User: What surface of the target, the Enterocin A immunity protein, does this minibinder cover?

Target: MKWFAGGSERSVKALELIQNLQNSIEGKSEQKEISQLFQRYQSELESNASSVPFILSRMNVELFEVLTKHKINLSSEQLELLKELQKLSQIRYGY

Starting binder: GEEEIDRTIDELDGLIEKVPDQELIRIWWRLLNAYKKGNEKQKERVKKLLQRIVKRVAKRFGEERVKYIAEIVENASDQNVDQAFILFVALMQ

In silico complex, binder last:
């Protein structure tokens, strides 16, 4: 626990958000590619191979491509989870 | 109120072509908030400003890359404007 201060906490939060996103996808075939994407990045976060903002930045780019390619509509719940996830990648909003 | 929303829209209308790219997420966020709080006339004004932002970034990223964002903005509603924002943030990072 003491060994993983700071960076481990952000990683834990990112994993929680991704798990909630995975749970929200259940049974939707058009979102299968998104589920596979989250699974790959979940594994990266668990491995601690690079920083959380770097991992999430790469995930955001790939997610953009998938959503745009297939014109996927996300639920309000999924969008709120993604906003929280984008904050962990240090994307700055209006203030 | 309504007066504050109009003032915000007027301010942002004057900025879209003037600010550097790194400020566009901030402008979009303010427009998103104005859309959600605004009446139908104000929502239509915000929609047109979002379309101008999309046109500006399309020059940088290509029209195909911004096509879905443009489509969502064209059909903007309280239910889908958050998705346009999420996609825009992902594009601009």
């Amino acid at each position: 626990m003491k060994w993983f201060a700071g960076g481990s906490e952000r990683s834990v939060k990112a994993l929680e958000l991704i798990q909630n996103l995975q749970n929200s996808i259940e049974g939707k075939s058009e979102q299968k590619e998104i589920s596979q994407l989250f699974q790959r990045y979940q594994s990266e976060l668990e491995s601690n191979a690079s920083s959380v903002p770097f991992i999430l930045s790469r995930m955001n780019v790939e997610l953009f491509e998938v959503l745009t390619k297939h014109k996927i509509n996300l639920s309000s719940e999924q969008l709120e989870l993604l906003k929280e996830l984008q904050k962990l990648s240090q994307i700055r909003y209006g203030y | 109120g309504e007066e504050e929303i109009d003032r915000t829209i007027d301010e942002l209308d004057g900025l879209i072509e003037k600010v550097p790219d790194q400020e566009l997420i901030r402008i979009w966020w303010r427009l998103l908030n104005a859309y959600k709080k605004g009446n139908e006339k104000q929502k239509e004004r915000v929609k047109k400003l979002l379309q101008r932002i999309v046109k500006r970034v399309a020059k940088r990223f290509g029209e195909e890359r911004v096509k879905y964002i443009a489509e969502i903005v064209e059909n903007a509603s309280d239910q889908n404007v958050d998705q346009a924002f999420i996609l825009f943030v992902a594009l601009m990072q």

Expert: It covers a helical face with a hydrophobic patch around target F64, L67 and L79, bordered by charged residues, and the target's tail from I91 to Y95. Binder helices 4 and 5 lie against the face, while helix 2 meets the tail. All structures and binding effects here are computed predictions, not experimental measurements.

User: What does Y68H do in binder helix 4?

Expert: Predicted affinity decreases sharply. Tyrosine rests against target L67, T68, K71 and I72, and hydrogen-bonds to N73 and the backbone of K71 and I72. The shorter histidine touches only T68 and K71, and the lost reach probably matters in this setting, even though binder W29 gains contact with target Y95. The starting design remains the template, the best design so far, on which each round builds.

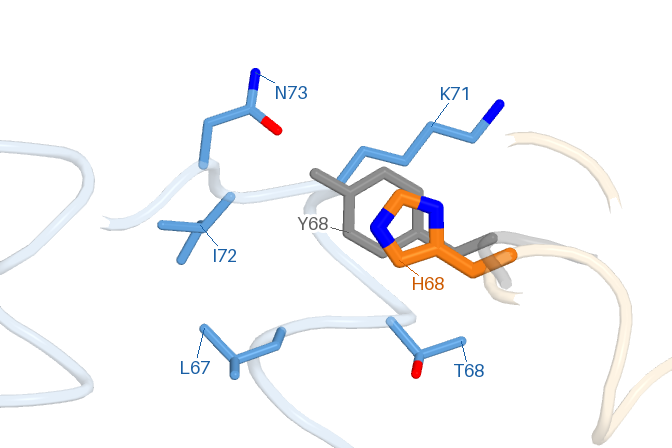
Y68H beside target L67, T68, K71, I72 and N73, with the old side chain gray, the new one orange and target residues blue. The close-ups each come from a single predicted structure, whose polar contacts are dashed; the discussion ignores those that don't recur across predictions.

User: What about R26E in helix 2?

Expert: Predicted affinity is essentially unchanged, so the template stays. Arginine hydrogen-bonds to the backbone of target G94, whereas glutamate finds no lasting partner. That bond appears dispensable.

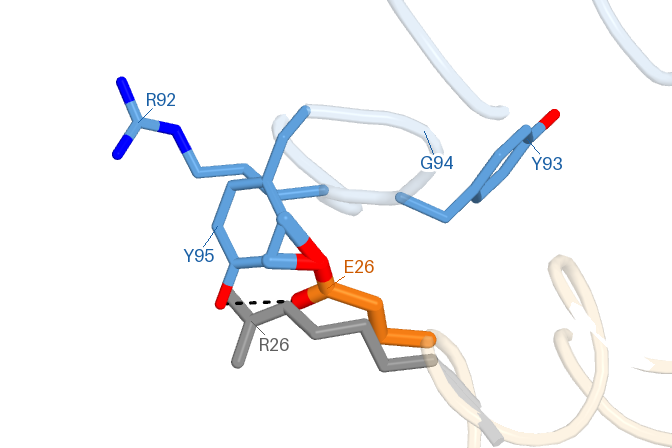
R26E near target R92, Y93, G94 and Y95.

User: And L91Y in helix 5?

Expert: There is a large decrease in predicted affinity, and leucine stays. Both side chains lie against target F64, so the contacts alone don't explain it. The bulkier, more polar tyrosine may fit poorly there.

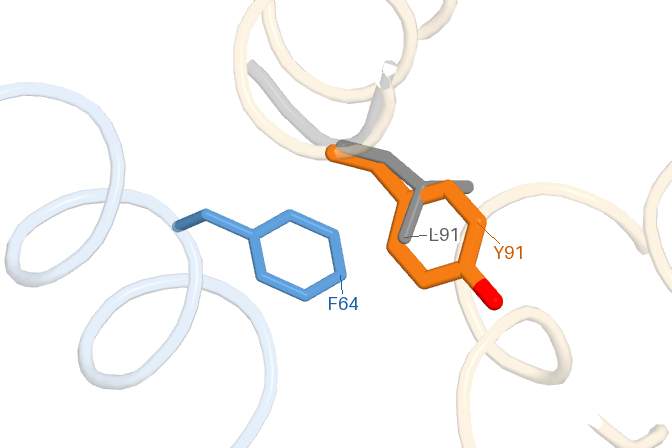
L91Y beside target F64.

User: How does L87H fare, a turn earlier?

Expert: Predicted affinity decreases steeply. Leucine covers target F64 and L67, but with histidine the binder cannot be placed reliably. A polar ring probably suits this hydrophobic patch badly, and the template keeps leucine.

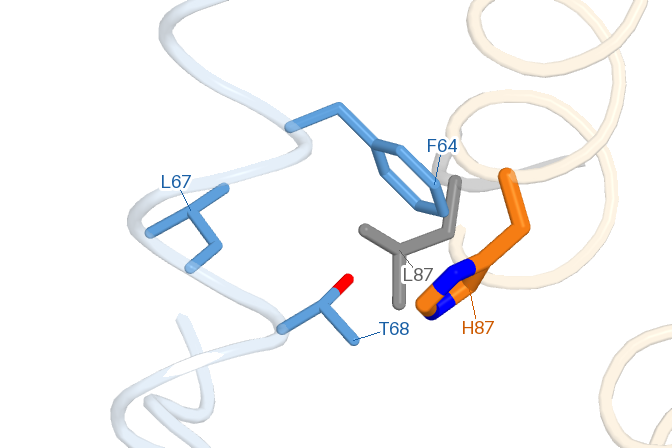
L87H with target F64, L67 and T68.

User: What happens with F85L, also in helix 5?

Expert: Predicted affinity holds about level. Phenylalanine contacts target Y93, while leucine leans on target K83, as binder W29 now does too. The new contacts may offset the lost aromatic one, but the substitution is not carried forward.

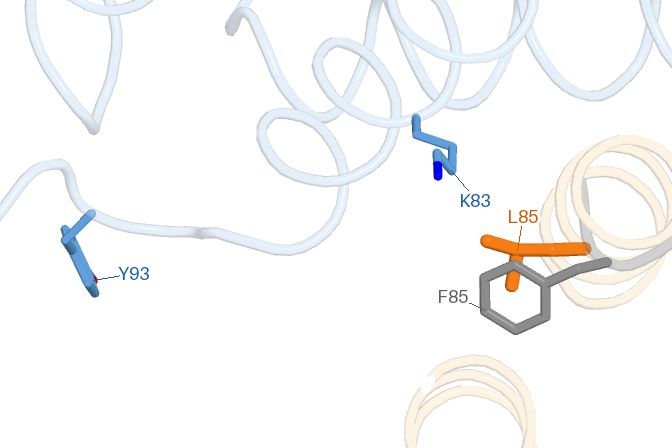
F85L with target K83 and Y93.

User: Back in helix 2, what does R26Q do?

Expert: It leaves predicted affinity much the same. The hydrogen bond to the backbone of target G94 gives way to contact with target Y93, suggesting a tolerant position. Arginine stays.

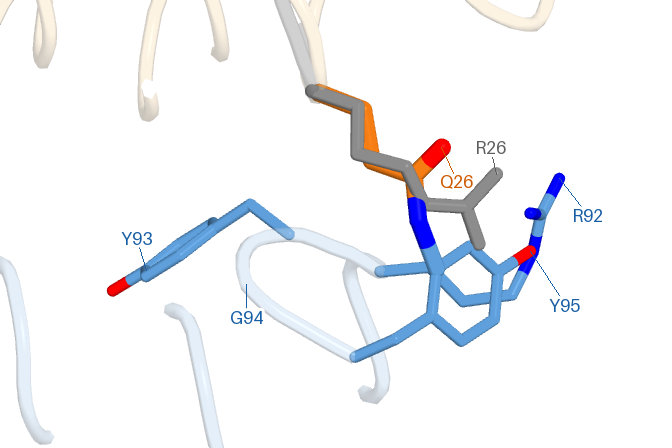
R26Q beside target R92 through Y95.

User: What about Y68I?

Expert: Predicted affinity decreases, so tyrosine stays. Isoleucine reaches only target T68, and its side chain cannot form tyrosine's hydrogen bonds. Binder E71 also loses its salt bridge to target K71, and binder I86 its packing against target Q86, although binder I25 gains contact with target I91. Hydrophobicity alone seems insufficient at position 68.

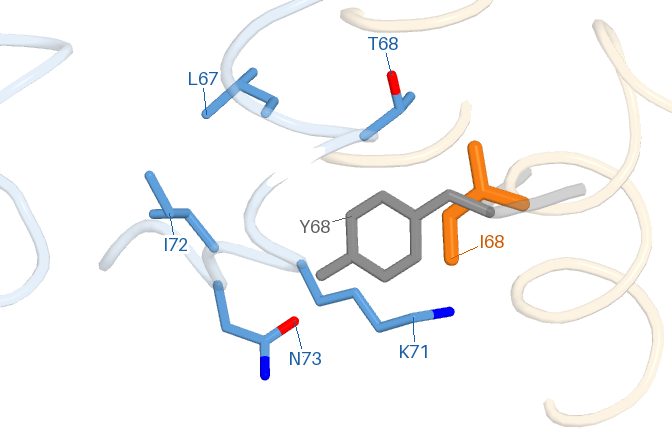
Y68I with target L67, T68, K71, I72 and N73.

User: How does the combination K36R/D82N/L87Q/Q93S do?

Expert: Predicted affinity decreases greatly, and none is kept. In the template, binder K36 in helix 2 sits near the like charge of target K83, while binder D82 in helix 5 forms a salt bridge with that lysine. Binder L87 covers the hydrophobic patch, and the terminal Q93 hydrogen-bonds to target S57. The variant has no dependable binding arrangement to compare. Polar glutamine at 87 is a plausible cause, given L87H, but this round cannot isolate it.

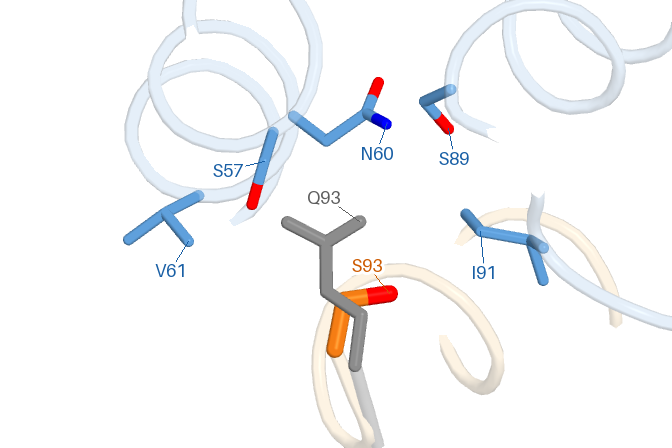
Q93S, with the variant overlaid on the earlier design's pose, near target S57, N60, V61, S89 and I91.

User: And I25V in helix 2?

Expert: Predicted affinity increases, and this becomes the template. Isoleucine only grazes target I91, R92 and Y93, and the smaller valine makes no persistent contact, so the contacts leave the gain unexplained.

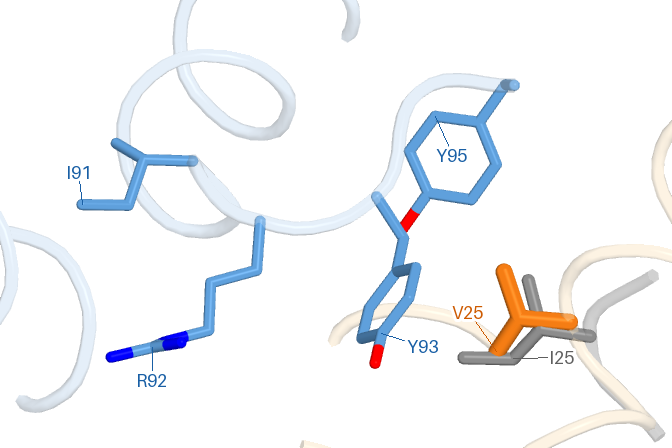
I25V near target I91, R92, Y93 and Y95.

User: What does W29F do, one turn along?

Expert: Little changes in predicted affinity. Tryptophan lies against target Y95, whereas phenylalanine meets Y93 and G94, and binder Q93 stops packing against target S57. The tail seems to accept either aromatic ring, and tryptophan stays.

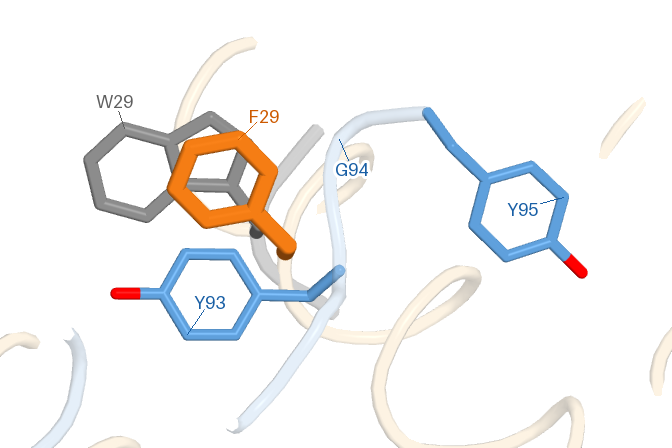
W29F beside target Y93, G94 and Y95.

User: What about A90L in helix 5?

Expert: This substitution increases predicted affinity and joins I25V in the template. Alanine touches target N60 and F64. Leucine keeps both and reaches L63, probably filling hydrophobic space that a methyl group leaves empty. The gain comes despite binder I86 losing its packing and backbone hydrogen bond with target Q86.

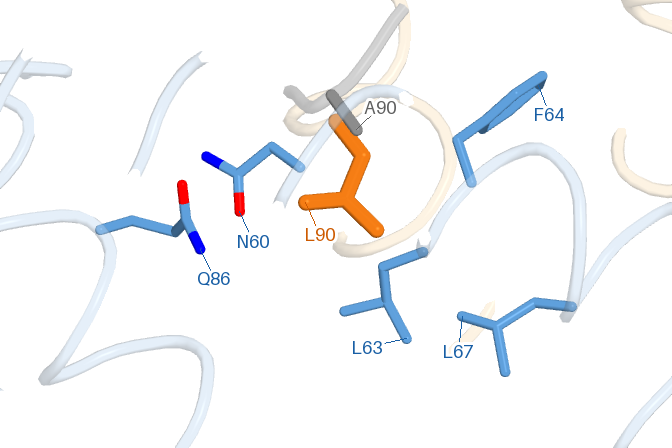
A90L among target N60, L63, F64, L67 and Q86.

User: How does L87D fare?

Expert: Predicted affinity decreases sharply, and leucine is retained. Where leucine sits on target F64 and L67, aspartate leaves the binder's placement uncertain. Burying a charge against nonpolar side chains is costly, which likely explains the loss.

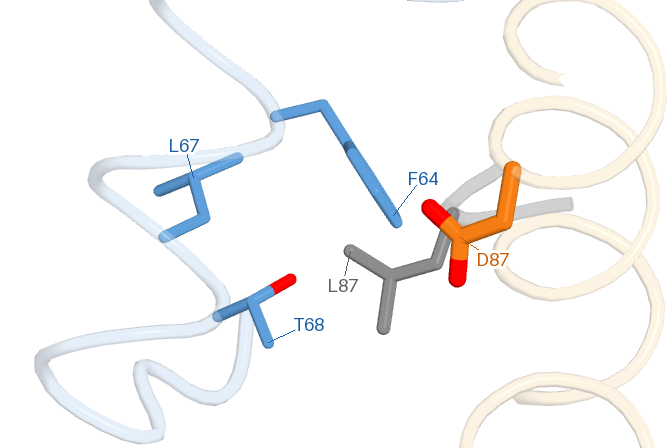
L87D with target F64, L67 and T68.

User: And R65K in helix 4?

Expert: Predicted affinity stays about where it is. Lysine preserves the contact with target F64 but loses the salt bridge to target E65, suggesting that this bridge adds little. The template keeps arginine.

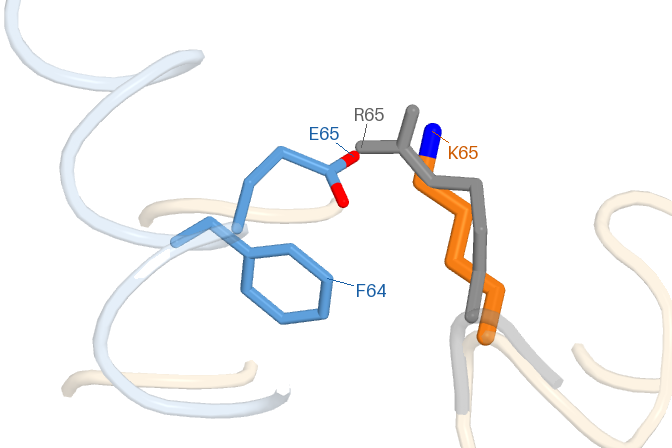
R65K beside target F64 and E65.

User: What comes of E64K/I69F/L87V/V89I, across helices 4 and 5?

Expert: A large decrease in predicted affinity follows, and the template stands. Binder position 64 has no stable contact either way. Position 69 loses target F64, position 87 keeps F64 but loses L67, and position 89 adds target Y93 to Q86 and I91. Binder Y68 and Q93 also lose hydrogen bonds to the backbone of target K71 and S57, respectively. Disturbed packing around the hydrophobic patch may be responsible, but no single substitution can be blamed.

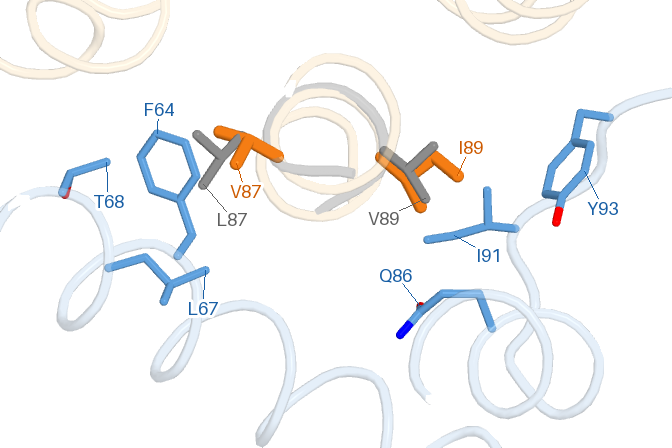
V89I and L87V with target F64, L67, T68, Q86, I91 and Y93.

User: What about R26H/Y68H/V73I/Q93N?

Expert: Predicted affinity increases, and all four enter the template. At binder position 26, arginine's contacts with target Y95 give way to histidine lying along Y93, G94 and Y95 and hydrogen-bonding to the G94 backbone. Binder N93 keeps the hydrogen bonds to target S57 and adds one to N60, while giving up packing against N60 and I91. Binder V25 now touches target I91, and position 73 in helix 4 still has no regular target partner.

Binder H68 again reaches only target T68 and K71. Since Y68H alone is strongly unfavorable in the starting design, other changes may compensate, though which ones is unresolved.

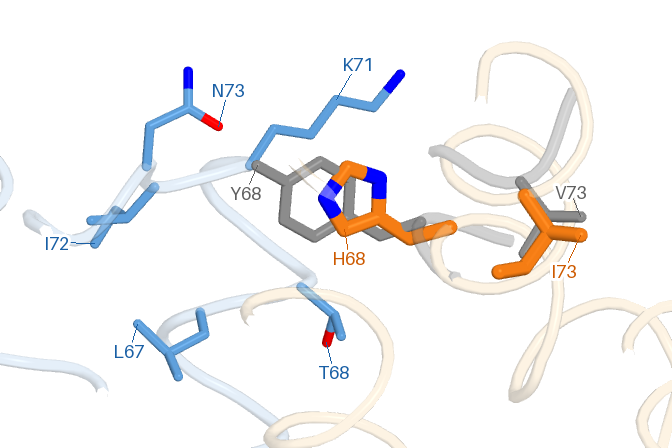
Y68H and V73I with target L67, T68, K71, I72 and N73.

User: What does L90D do?

Expert: Predicted affinity decreases greatly, so leucine stays. It nestles against target N60, L63 and F64, whereas the aspartate variant has no trustworthy docked position. With alanine workable and leucine better, this site appears to favor nonpolar bulk over charge.

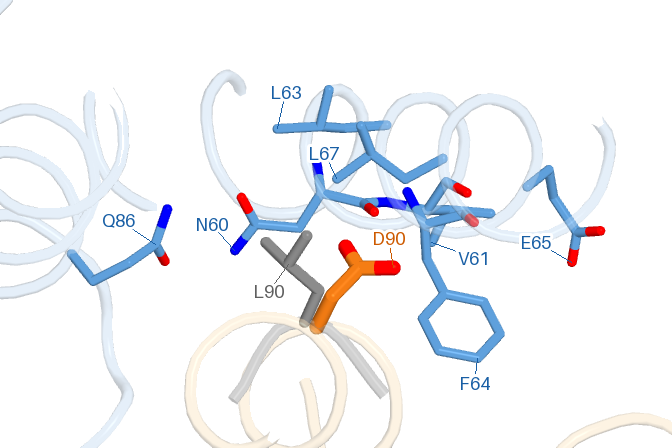
L90D, with the variant overlaid on the earlier design's pose, near target N60, L63, F64 and L67.

User: And L87I?

Expert: There is no appreciable change in predicted affinity, and the template keeps leucine. Isoleucine holds on to target F64 but not L67. Set against histidine and aspartate, this suggests that hydrophobic character matters more than the L67 contact itself.

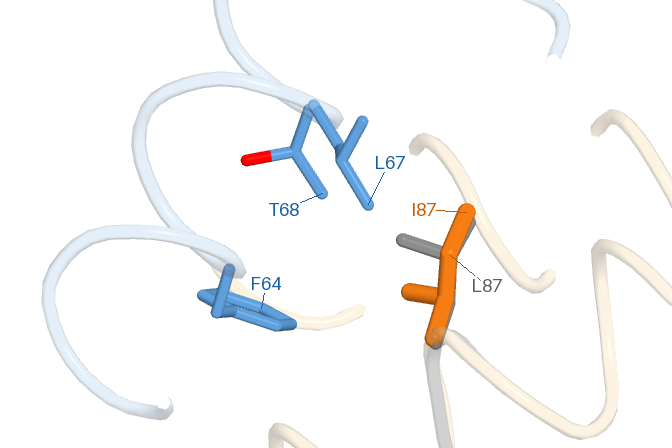
L87I beside target F64, L67 and T68.

User: How does L91M fare?

Expert: Predicted affinity is about the same, and leucine remains. Methionine also rests on target F64. Its flexible, nonpolar chain may fit where tyrosine's rigid ring does not.

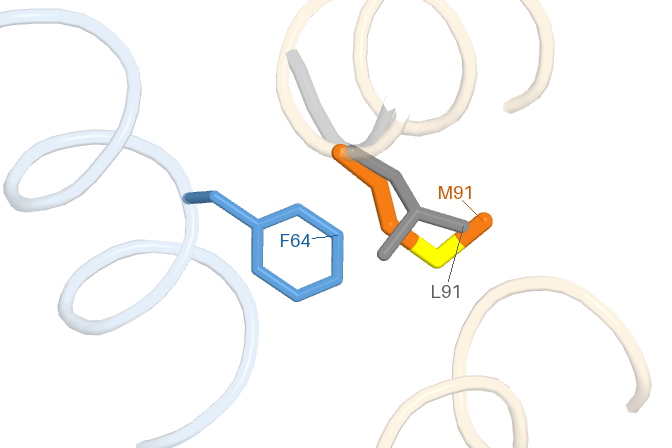
L91M beside target F64.

User: Which design is best overall, and what does this target want from a binder?

Expert: The best carries I25V/R26H/Y68H/V73I/A90L/Q93N. Its predicted affinity is far above that of the start, and its interface is modelled with confidence.

Final binder: GEEEIDRTIDELDGLIEKVPDQELVHIWWRLLNAYKKGNEKQKERVKKLLQRIVKRVAKRFGEERVKHIAEIIENASDQNVDQAFILFVLLMN

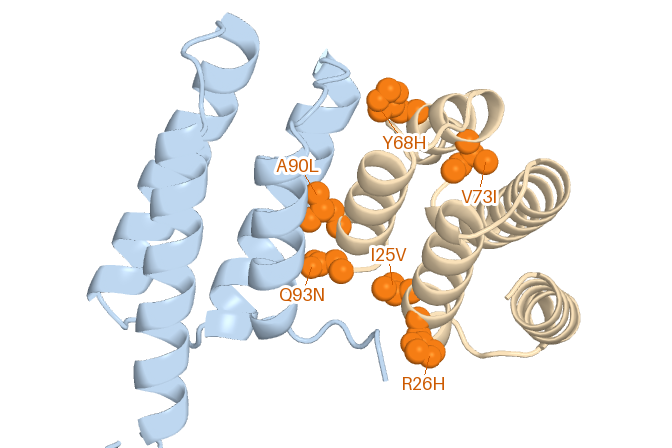
The final complex, with the target pale blue, the binder pale orange and side chains that differ from the start as orange spheres.

The predictions favor medium-sized nonpolar side chains on helix 5, gathered around target F64: leucine or isoleucine at binder position 87, leucine at 90, and leucine or methionine at 91. Binder I69 and I86 extend this hydrophobic surface, and binder Q83 hydrogen-bonds to the backbone of target I72 and L74, though none of these is varied alone.

At binder position 68, tyrosine is favored over either single replacement, and histidine succeeds only alongside other changes. The edges are more forgiving: binder position 26 accepts several polar residues, 29 either aromatic tried, 65 arginine or lysine, and 85 phenylalanine or leucine. Valine is preferred to isoleucine at 25, while H26, I73 and N93 are supported only as part of a group. Above all, the predictions favor avoiding charged or polar side chains at 87, aspartate at 90 and tyrosine at 91.